A phenylalanine on a short loop, just past the end of a helix, lay amid the site addressed by this nanobody. The target was an IPExxxVDY family protein from a Bacteroidota bacterium.

Target sequence: MAKFTLDIEYDYDFNLIGLCCHARDYKICWSINNYLGFDFTRQDNLKLITKVSTSEFSFFYYEDEDAQQEYSLISNRGTGGLLLPEQKQADYFLKLSGPVSNKQMERLIGKLKELDIIITAFPIEVEHLKSKQNLLLE

Starting nanobody: QVQLVESGGGLVRTGGSLRLSCAASGSISRNYVAKWYRQAPGLQREWIATIFRSGSTDYASSVEGRFTGSRENEETVYLYLNNLEPEDTAVYYCEVYDGRDFETYWGQGTQVTVSS

Predicted complex (target, then binder):
């Protein structure tokens, strides 16, 4: 596995949405897929490895090759703590890479809020997150 | 902007069948979700069918077993109406949610009239 210093400069060019949702990972994934037209499939858990522990987080992914967009749905609550401690209120994150406008993001957040199981959804400014390196999935 | 056009409505006798179609004028993603609704005079719009991006379907109990939704290609969805009853008389609408631009589009509706 190769890690490069240049990854930091380019890896944070994505959009992030926090989701407040009491439902379990498979239920939120199913709901988003069926009602919003996403094609998430479960992946091996995202592993956050520290000097003292390994934490694992639910991870769902798909790629829309035609739109050159990649989507990730990730739990904030893992086996050893939170993926983003500065975002305790979020139960899940929806990460979007690829071309998307601010107006498109607003519409997506509105649609997410229409799902019965989603309490609220909100945009997160990634540049100001102290734990943003935990979102580097590739 | 995408416009949806429903067609296939008309006058049919009780027990008859119709095929409604909904076609997009414009580009939509192949991952869209389509829904069918109907509205009889003086009533609220009623959801009747969803065709998910995979082609799987879900139906309201009032039409399950009689109506079948499908998508035939990336641009067109259908609703097959079988064993029609006078109570099925309504304007039928399609709705498409496009996951690429995150927009909802509606058609203008097509009238179905079922005579006794």
């Amino acid at each position: 596995m190769a890690k490069f210093t240049l990854d930091i400069e380019y890896d944070y060019d994505f959009n992030l949405i926090g989701l407040c949702c009491h439902a379990r990972d498979y239920k939120i994934c199913w709901s988003i897929n069926n009602y919003l037209g996403f094609d998430f499939t479960r992946q091996d858990n995202l592993k956050l490895i520290t000097k003292v522990s390994t934490s694992e987080f639910s991870f769902f992914y798909y790629e829309d090759e035609d739109a050159q967009q990649e989507y990730s749905l990730i739990s904030n609550r893992g086996t050893g703590g939170l993926l983003l401690p500065e975002q305790k209120q979020a139960d899940y994150f929806l990460k979007l890479s690829g071309p998307v406008s601010n107006k498109q993001m607003e519409r997506l957040i509105g649609k997410l809020k229409e799902l019965d199981i989603i309490i609220t959804a909100f945009p997160i400014e990634v540049e100001h997150l102290k734990s943003k390196q935990n979102l580097l999935l590739e | 902007q995408v416009q949806l056009v429903e067609s296939g409505g008309g006058l049919v006798r009780t027990g008859g069948s119709l095929r409604l179609s909904c076609a997009a004028s414009g580009s939509i993603s192949r991952n869209y979700v389509a829904k069918w609704y109907r509205q009889a005079p003086g009533l609220q719009r009623e959801w009747i069918a969803t065709i998910f991006r995979s082609g799987s379907t879900d139906y309201a109990s009032s039409v399950e077993g009689r109506f079948t939704g499908s998508r035939e290609n990336e641009e067109t969805v259908y609703l097959y109406l079988n064993n029609l009853e006078p109570e099925d008389t309504a304007v039928y609408y399609c709705e498409v949610y496009d996951g690429r631009d995150f927009e909802t589009y509606w058609g203008q509706g097509t009238q179905v009239t079922v005579s006794s």

All structures and binding outcomes here were computational estimates, and none was measured. Numbering runs sequentially along each chain, without an antibody numbering scheme.

That phenylalanine was the target's F38. At the start, the nanobody's CDR3 placed F102 against it, Y97 against L36 and K111, and E103 in a salt bridge with R107. In CDR2, F52 rested on the target's N34 and R53 paired with D39. Each design made replacements in the nanobody and was compared with the parent sequence, the best one up to that point.

The first design, R100->H in CDR3, was predicted to boost binding. The arginine had only grazed the target's D66, A67 and Q69, whereas histidine packed against A67. The compact ring probably settled there more readily than a long, flexible chain, and it was kept.

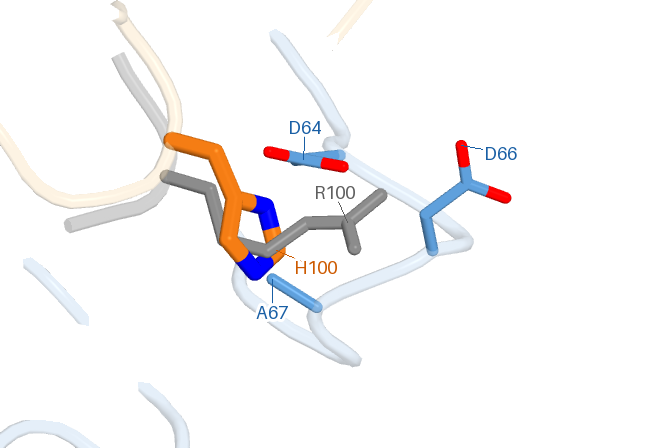
R100->H near the target's D64, D66 and A67, with the old side chain gray, the new one orange and target residues blue. Only one of the repeated predictions is pictured each time, with dashes for its possible hydrogen bonds; the description keeps to bonds found in a majority of the models.

T104->E, also in CDR3, was predicted to diminish binding sharply. Threonine had hydrogen-bonded to the target's K111. An acid might seem a natural partner for lysine, but no reliable complex emerged, and threonine stayed.

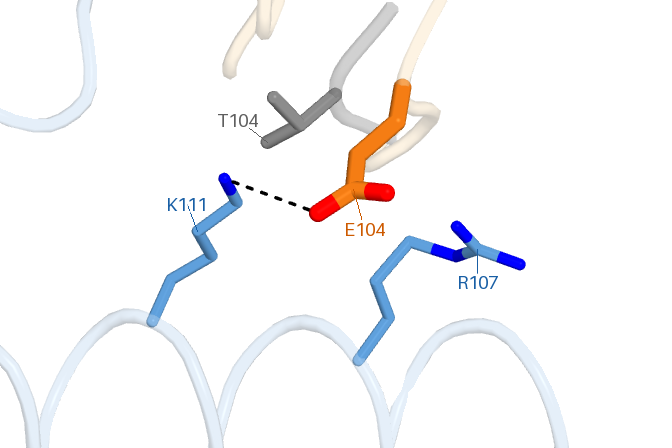
T104->E beside the target's R107 and K111.

With T104->D, predicted binding again fell steeply. The shorter acid also left the pose uncertain, suggesting that the small, neutral threonine mattered more than a charge to match K111.

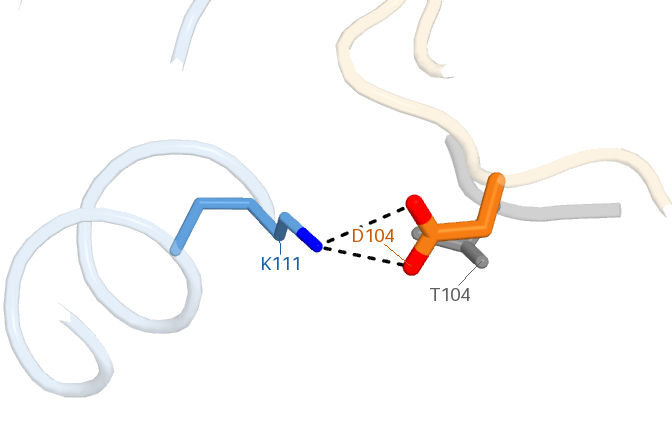
T104->D beside the target's K111.

A boost was predicted for F102->L in CDR3. Phenylalanine had lain against the target's F38, Q104, R107 and L108. Leucine retained F38 and Q104, reached Y71 and V100, and hydrogen-bonded to R107 through its backbone. Contacts shifted elsewhere too, with the nanobody's V33 meeting L36, so the smaller hydrophobe may have let the whole nanobody reseat. Leucine joined the parent sequence.

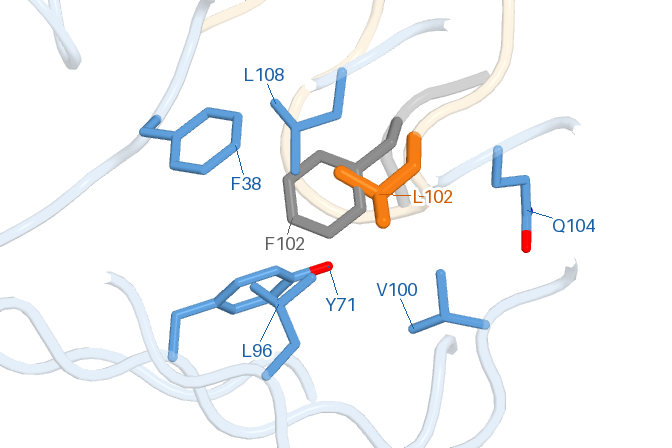
F102->L among the target's F38, Y71, V100 and Q104, with the old binder laid onto the new pose.

G99->Q in CDR3 was predicted to diminish binding greatly. The glycine backbone had hydrogen-bonded to the target's G37, Y62 and Y71, an approach that probably left little room for a long side chain. The glutamine design could not be placed with confidence.

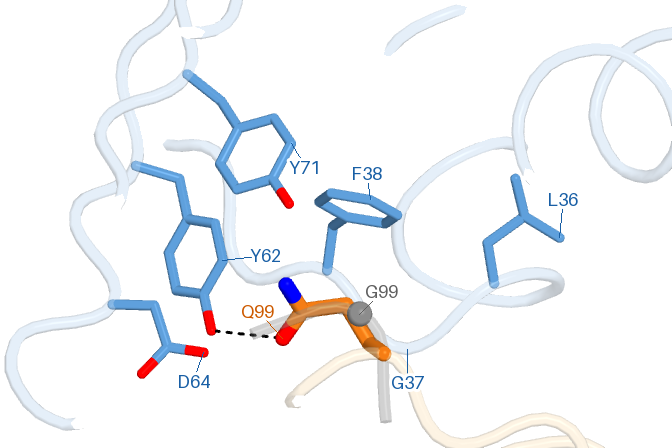
G99->Q near the target's G37, F38, Y62 and Y71.

Reversing a CDR3 charge with E103->R brought a large predicted loss. Glutamate had hydrogen-bonded to the target's Q104 in the parent sequence, and arginine yielded no dependable pose. Repulsion from the nearby R107 was a plausible cause.

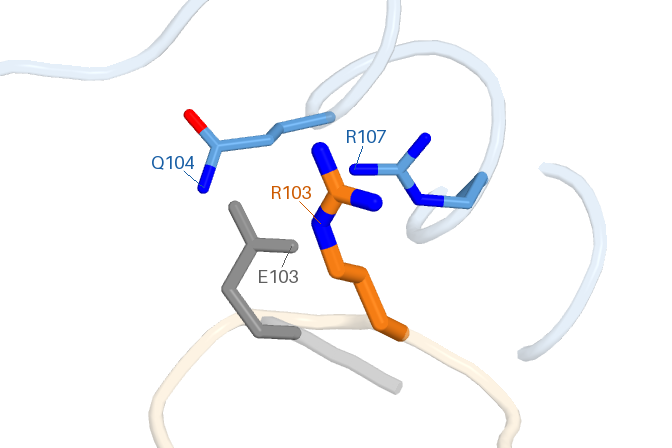
E103->R beside the target's Q104 and R107.

The CDR2 pair F52->V and S54->N left predicted binding essentially unchanged. Valine touched the target's N34 as well as Y35, which phenylalanine had already contacted, but asparagine lost serine's hydrogen bonds to N34. Gain and loss may have cancelled, and neither replacement was kept.

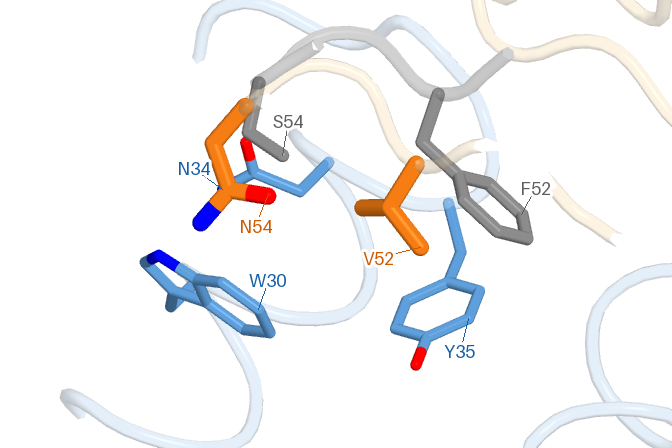
F52->V and S54->N near the target's W30, N34 and Y35.

Together, G99->F and D101->Y in CDR3 were predicted to diminish binding severely. Both original residues had made backbone hydrogen bonds, the aspartate to the target's Q104, and no trustworthy pose remained. Crowding at position 99 would fit the glutamine result, although the tyrosine could also have contributed.

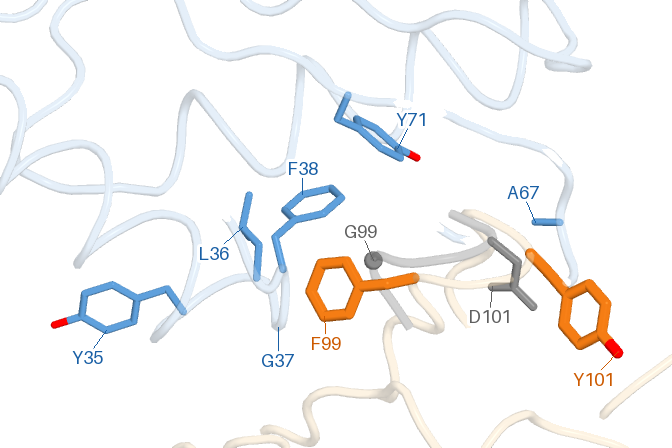
G99->F and D101->Y near the target's L36, G37, F38 and Y71.

On its own, F52->T was predicted to boost binding. Where phenylalanine had packed on the target's Y35, threonine packed on both N34 and Y35 and hydrogen-bonded to N34. It resembles valine in shape but carries a hydroxyl, which apparently suited this partly polar helix face. Salt bridges also appeared, from the nanobody's K35 to E114 and from its E95 to K111. Threonine was carried forward.

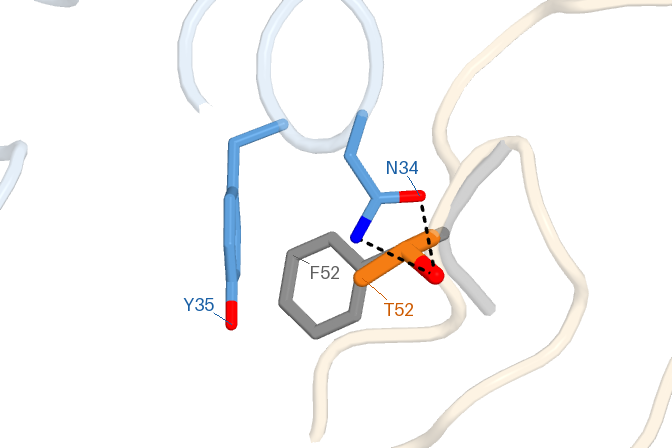
F52->T against the target's N34 and Y35.

Combining D58->P in CDR2 with G99->A produced another predicted boost, and both entered the parent sequence. Position 58 only brushed the target's Y35, before and after. Alanine gave up glycine's backbone hydrogen bonds but packed on F38, while the nanobody's H100 gained a hydrogen bond to D64 and contact with D66 and A67. A methyl group evidently fitted where larger groups had not, though the credit could not be divided between the replacements.

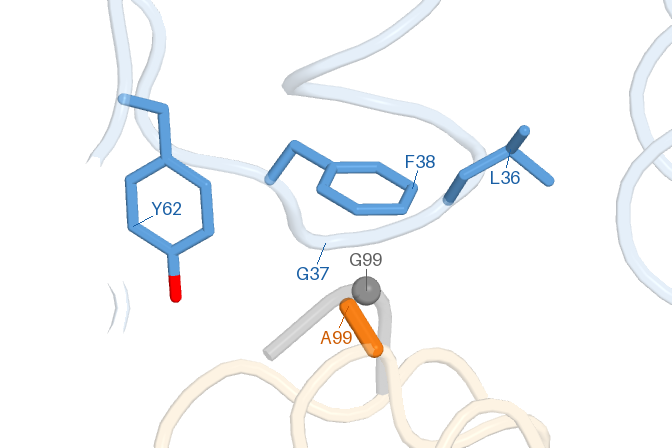
G99->A near the target's L36, G37, F38 and Y62.

N31->K in CDR1 with L102->F was predicted to diminish binding. Lysine lost asparagine's contact with the target's G37. Phenylalanine touched more of the target than leucine had, including Y71, L96 and L108, but the nanobody's Y97 came away from L36. Broader contact at one position did not ensure a better design, and the pair was dropped.

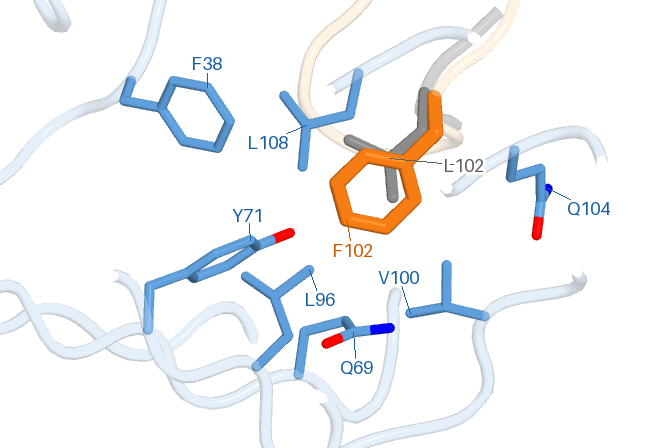
L102->F among the target's F38, Y71, L96, V100 and L108.

Y97->F in CDR3 made no appreciable difference to predicted binding. Either ring packed on the target's L36 and K111, so the hydroxyl seemed dispensable. The parent sequence retained tyrosine.

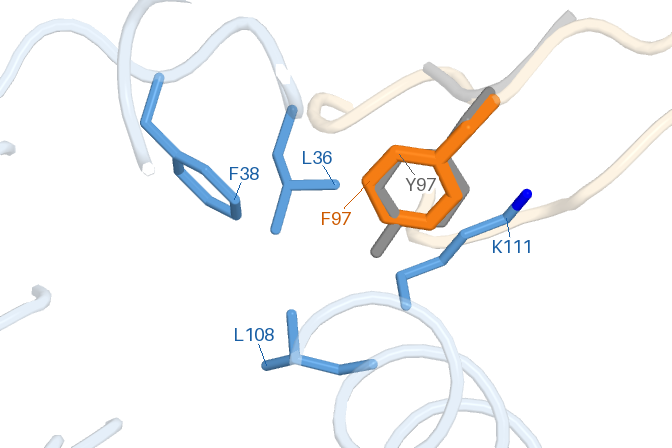
Y97->F beside the target's L36 and K111.

For the triple replacement N31->T, S54->F and L102->T, predicted binding dropped heavily. T31 preserved the contact with the target's G37, and F54 spread over W30, N33 and N34. T102, however, lost leucine's packing on F38 and scarcely reached Q104. A small polar residue in that hydrophobic patch was the likeliest cause, though it was never tested alone.

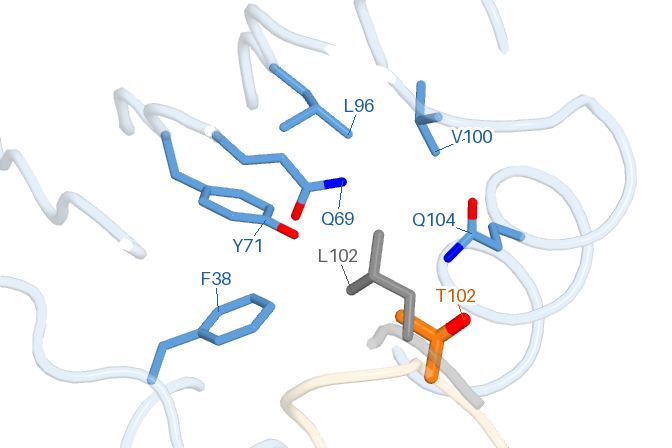
L102->T near the target's F38, V100 and Q104.

Predicted binding held steady with E103->D. Aspartate formed a salt bridge with the target's R107, which glutamate had hardly touched in this parent sequence. The contacts did not explain why this brought no gain, and glutamate remained.

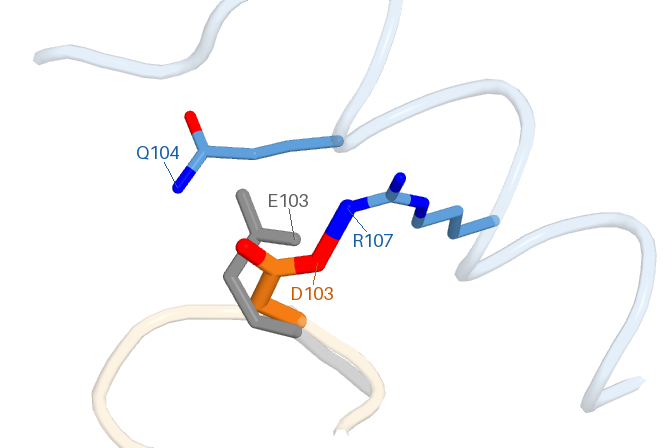
E103->D beside the target's Q104 and R107.

Y97->M was predicted to diminish binding drastically. Tyrosine had lain against the target's L36 and K111, whereas methionine gave no credible pose. Since phenylalanine had been tolerated, the position seemed to need a flat, rigid ring and not merely a hydrophobe.

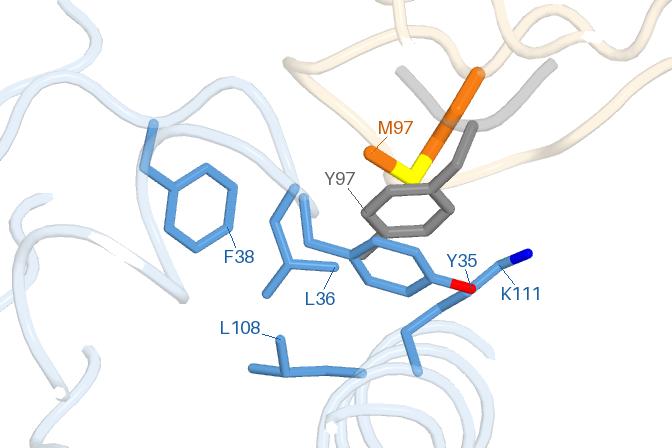
Y97->M near the target's L36, F38 and K111.

A design joining S54->F, S56->Q and Y97->F was predicted to boost binding, and all were kept. In CDR2, F54 traded serine's side-chain hydrogen bond for packing on the target's W30, N33 and N34, while retaining the backbone bond to N34. Q56 reached W30 and hydrogen-bonded to N34, which serine had only skimmed. F97 preserved the contacts with L36 and K111, although the nanobody's L102 slipped off F38. Because Y97->F had been neutral alone, the gain probably came from fuller coverage of the helix by CDR2.

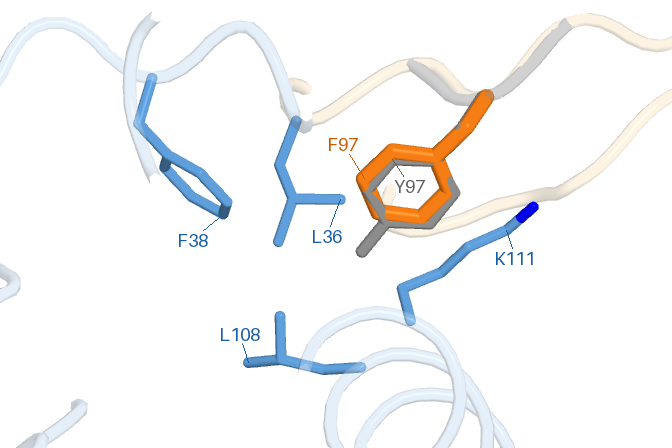
Y97->F near the target's L36, F38, L108 and K111.

N31->Q with H100->W was predicted to diminish binding. Glutamine still touched the target's G37. Tryptophan packed on D64 but lost histidine's hydrogen bond to it, along with the contacts to D66 and A67. The larger ring may have suited this acidic patch less well, though the replacements were not separated.

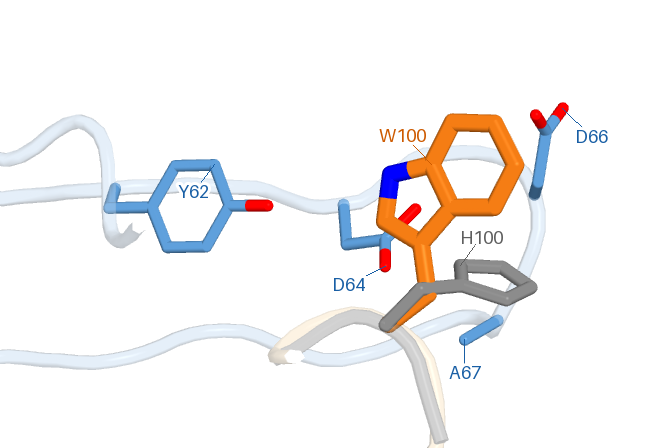
H100->W near the target's D64, D66 and A67.

The best design overall therefore carried F52->T, S54->F, S56->Q, D58->P, Y97->F, G99->A, R100->H and F102->L. Its interface was modelled with confidence, and it was predicted to bind far better than the starting nanobody.

Final nanobody: QVQLVESGGGLVRTGGSLRLSCAASGSISRNYVAKWYRQAPGLQREWIATITRFGQTPYASSVEGRFTGSRENEETVYLYLNNLEPEDTAVYYCEVFDAHDLETYWGQGTQVTVSS

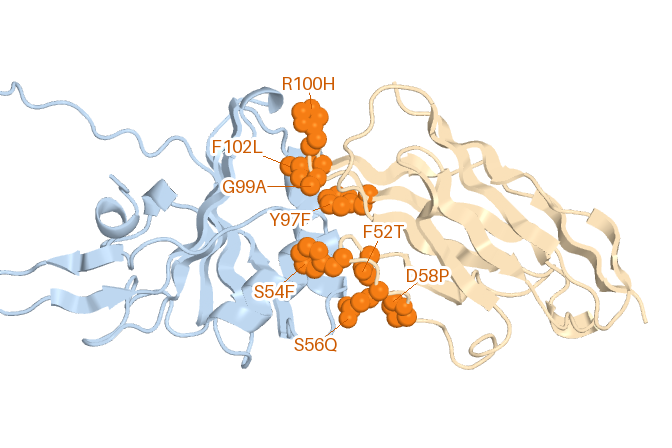
The final complex, with the target pale blue, the nanobody pale orange and side chains that differ from the start shown as orange spheres.

Along the target's helix from W30 to L36, the predictions favored a small hydroxyl-bearing residue at nanobody position 52 and, as a pair, an aromatic at 54 and glutamine at 56. R53 held its salt bridge to the target's D39 in the final model. In CDR3, they favored an aromatic ring at 97 against L36 and K111, glycine or alanine at 99 beside F38, histidine at 100 by D64, and leucine at 102 near Q104. Acids at 95 and 103 complemented the target's K111 and R107.

The predictions argued against long or bulky side chains at 99, methionine at 97, arginine at 103 and either acid in place of the nanobody's T104. Less certainly, because other replacements accompanied them, they also disfavored tryptophan at 100, threonine at 102 and changes to the nanobody's N31.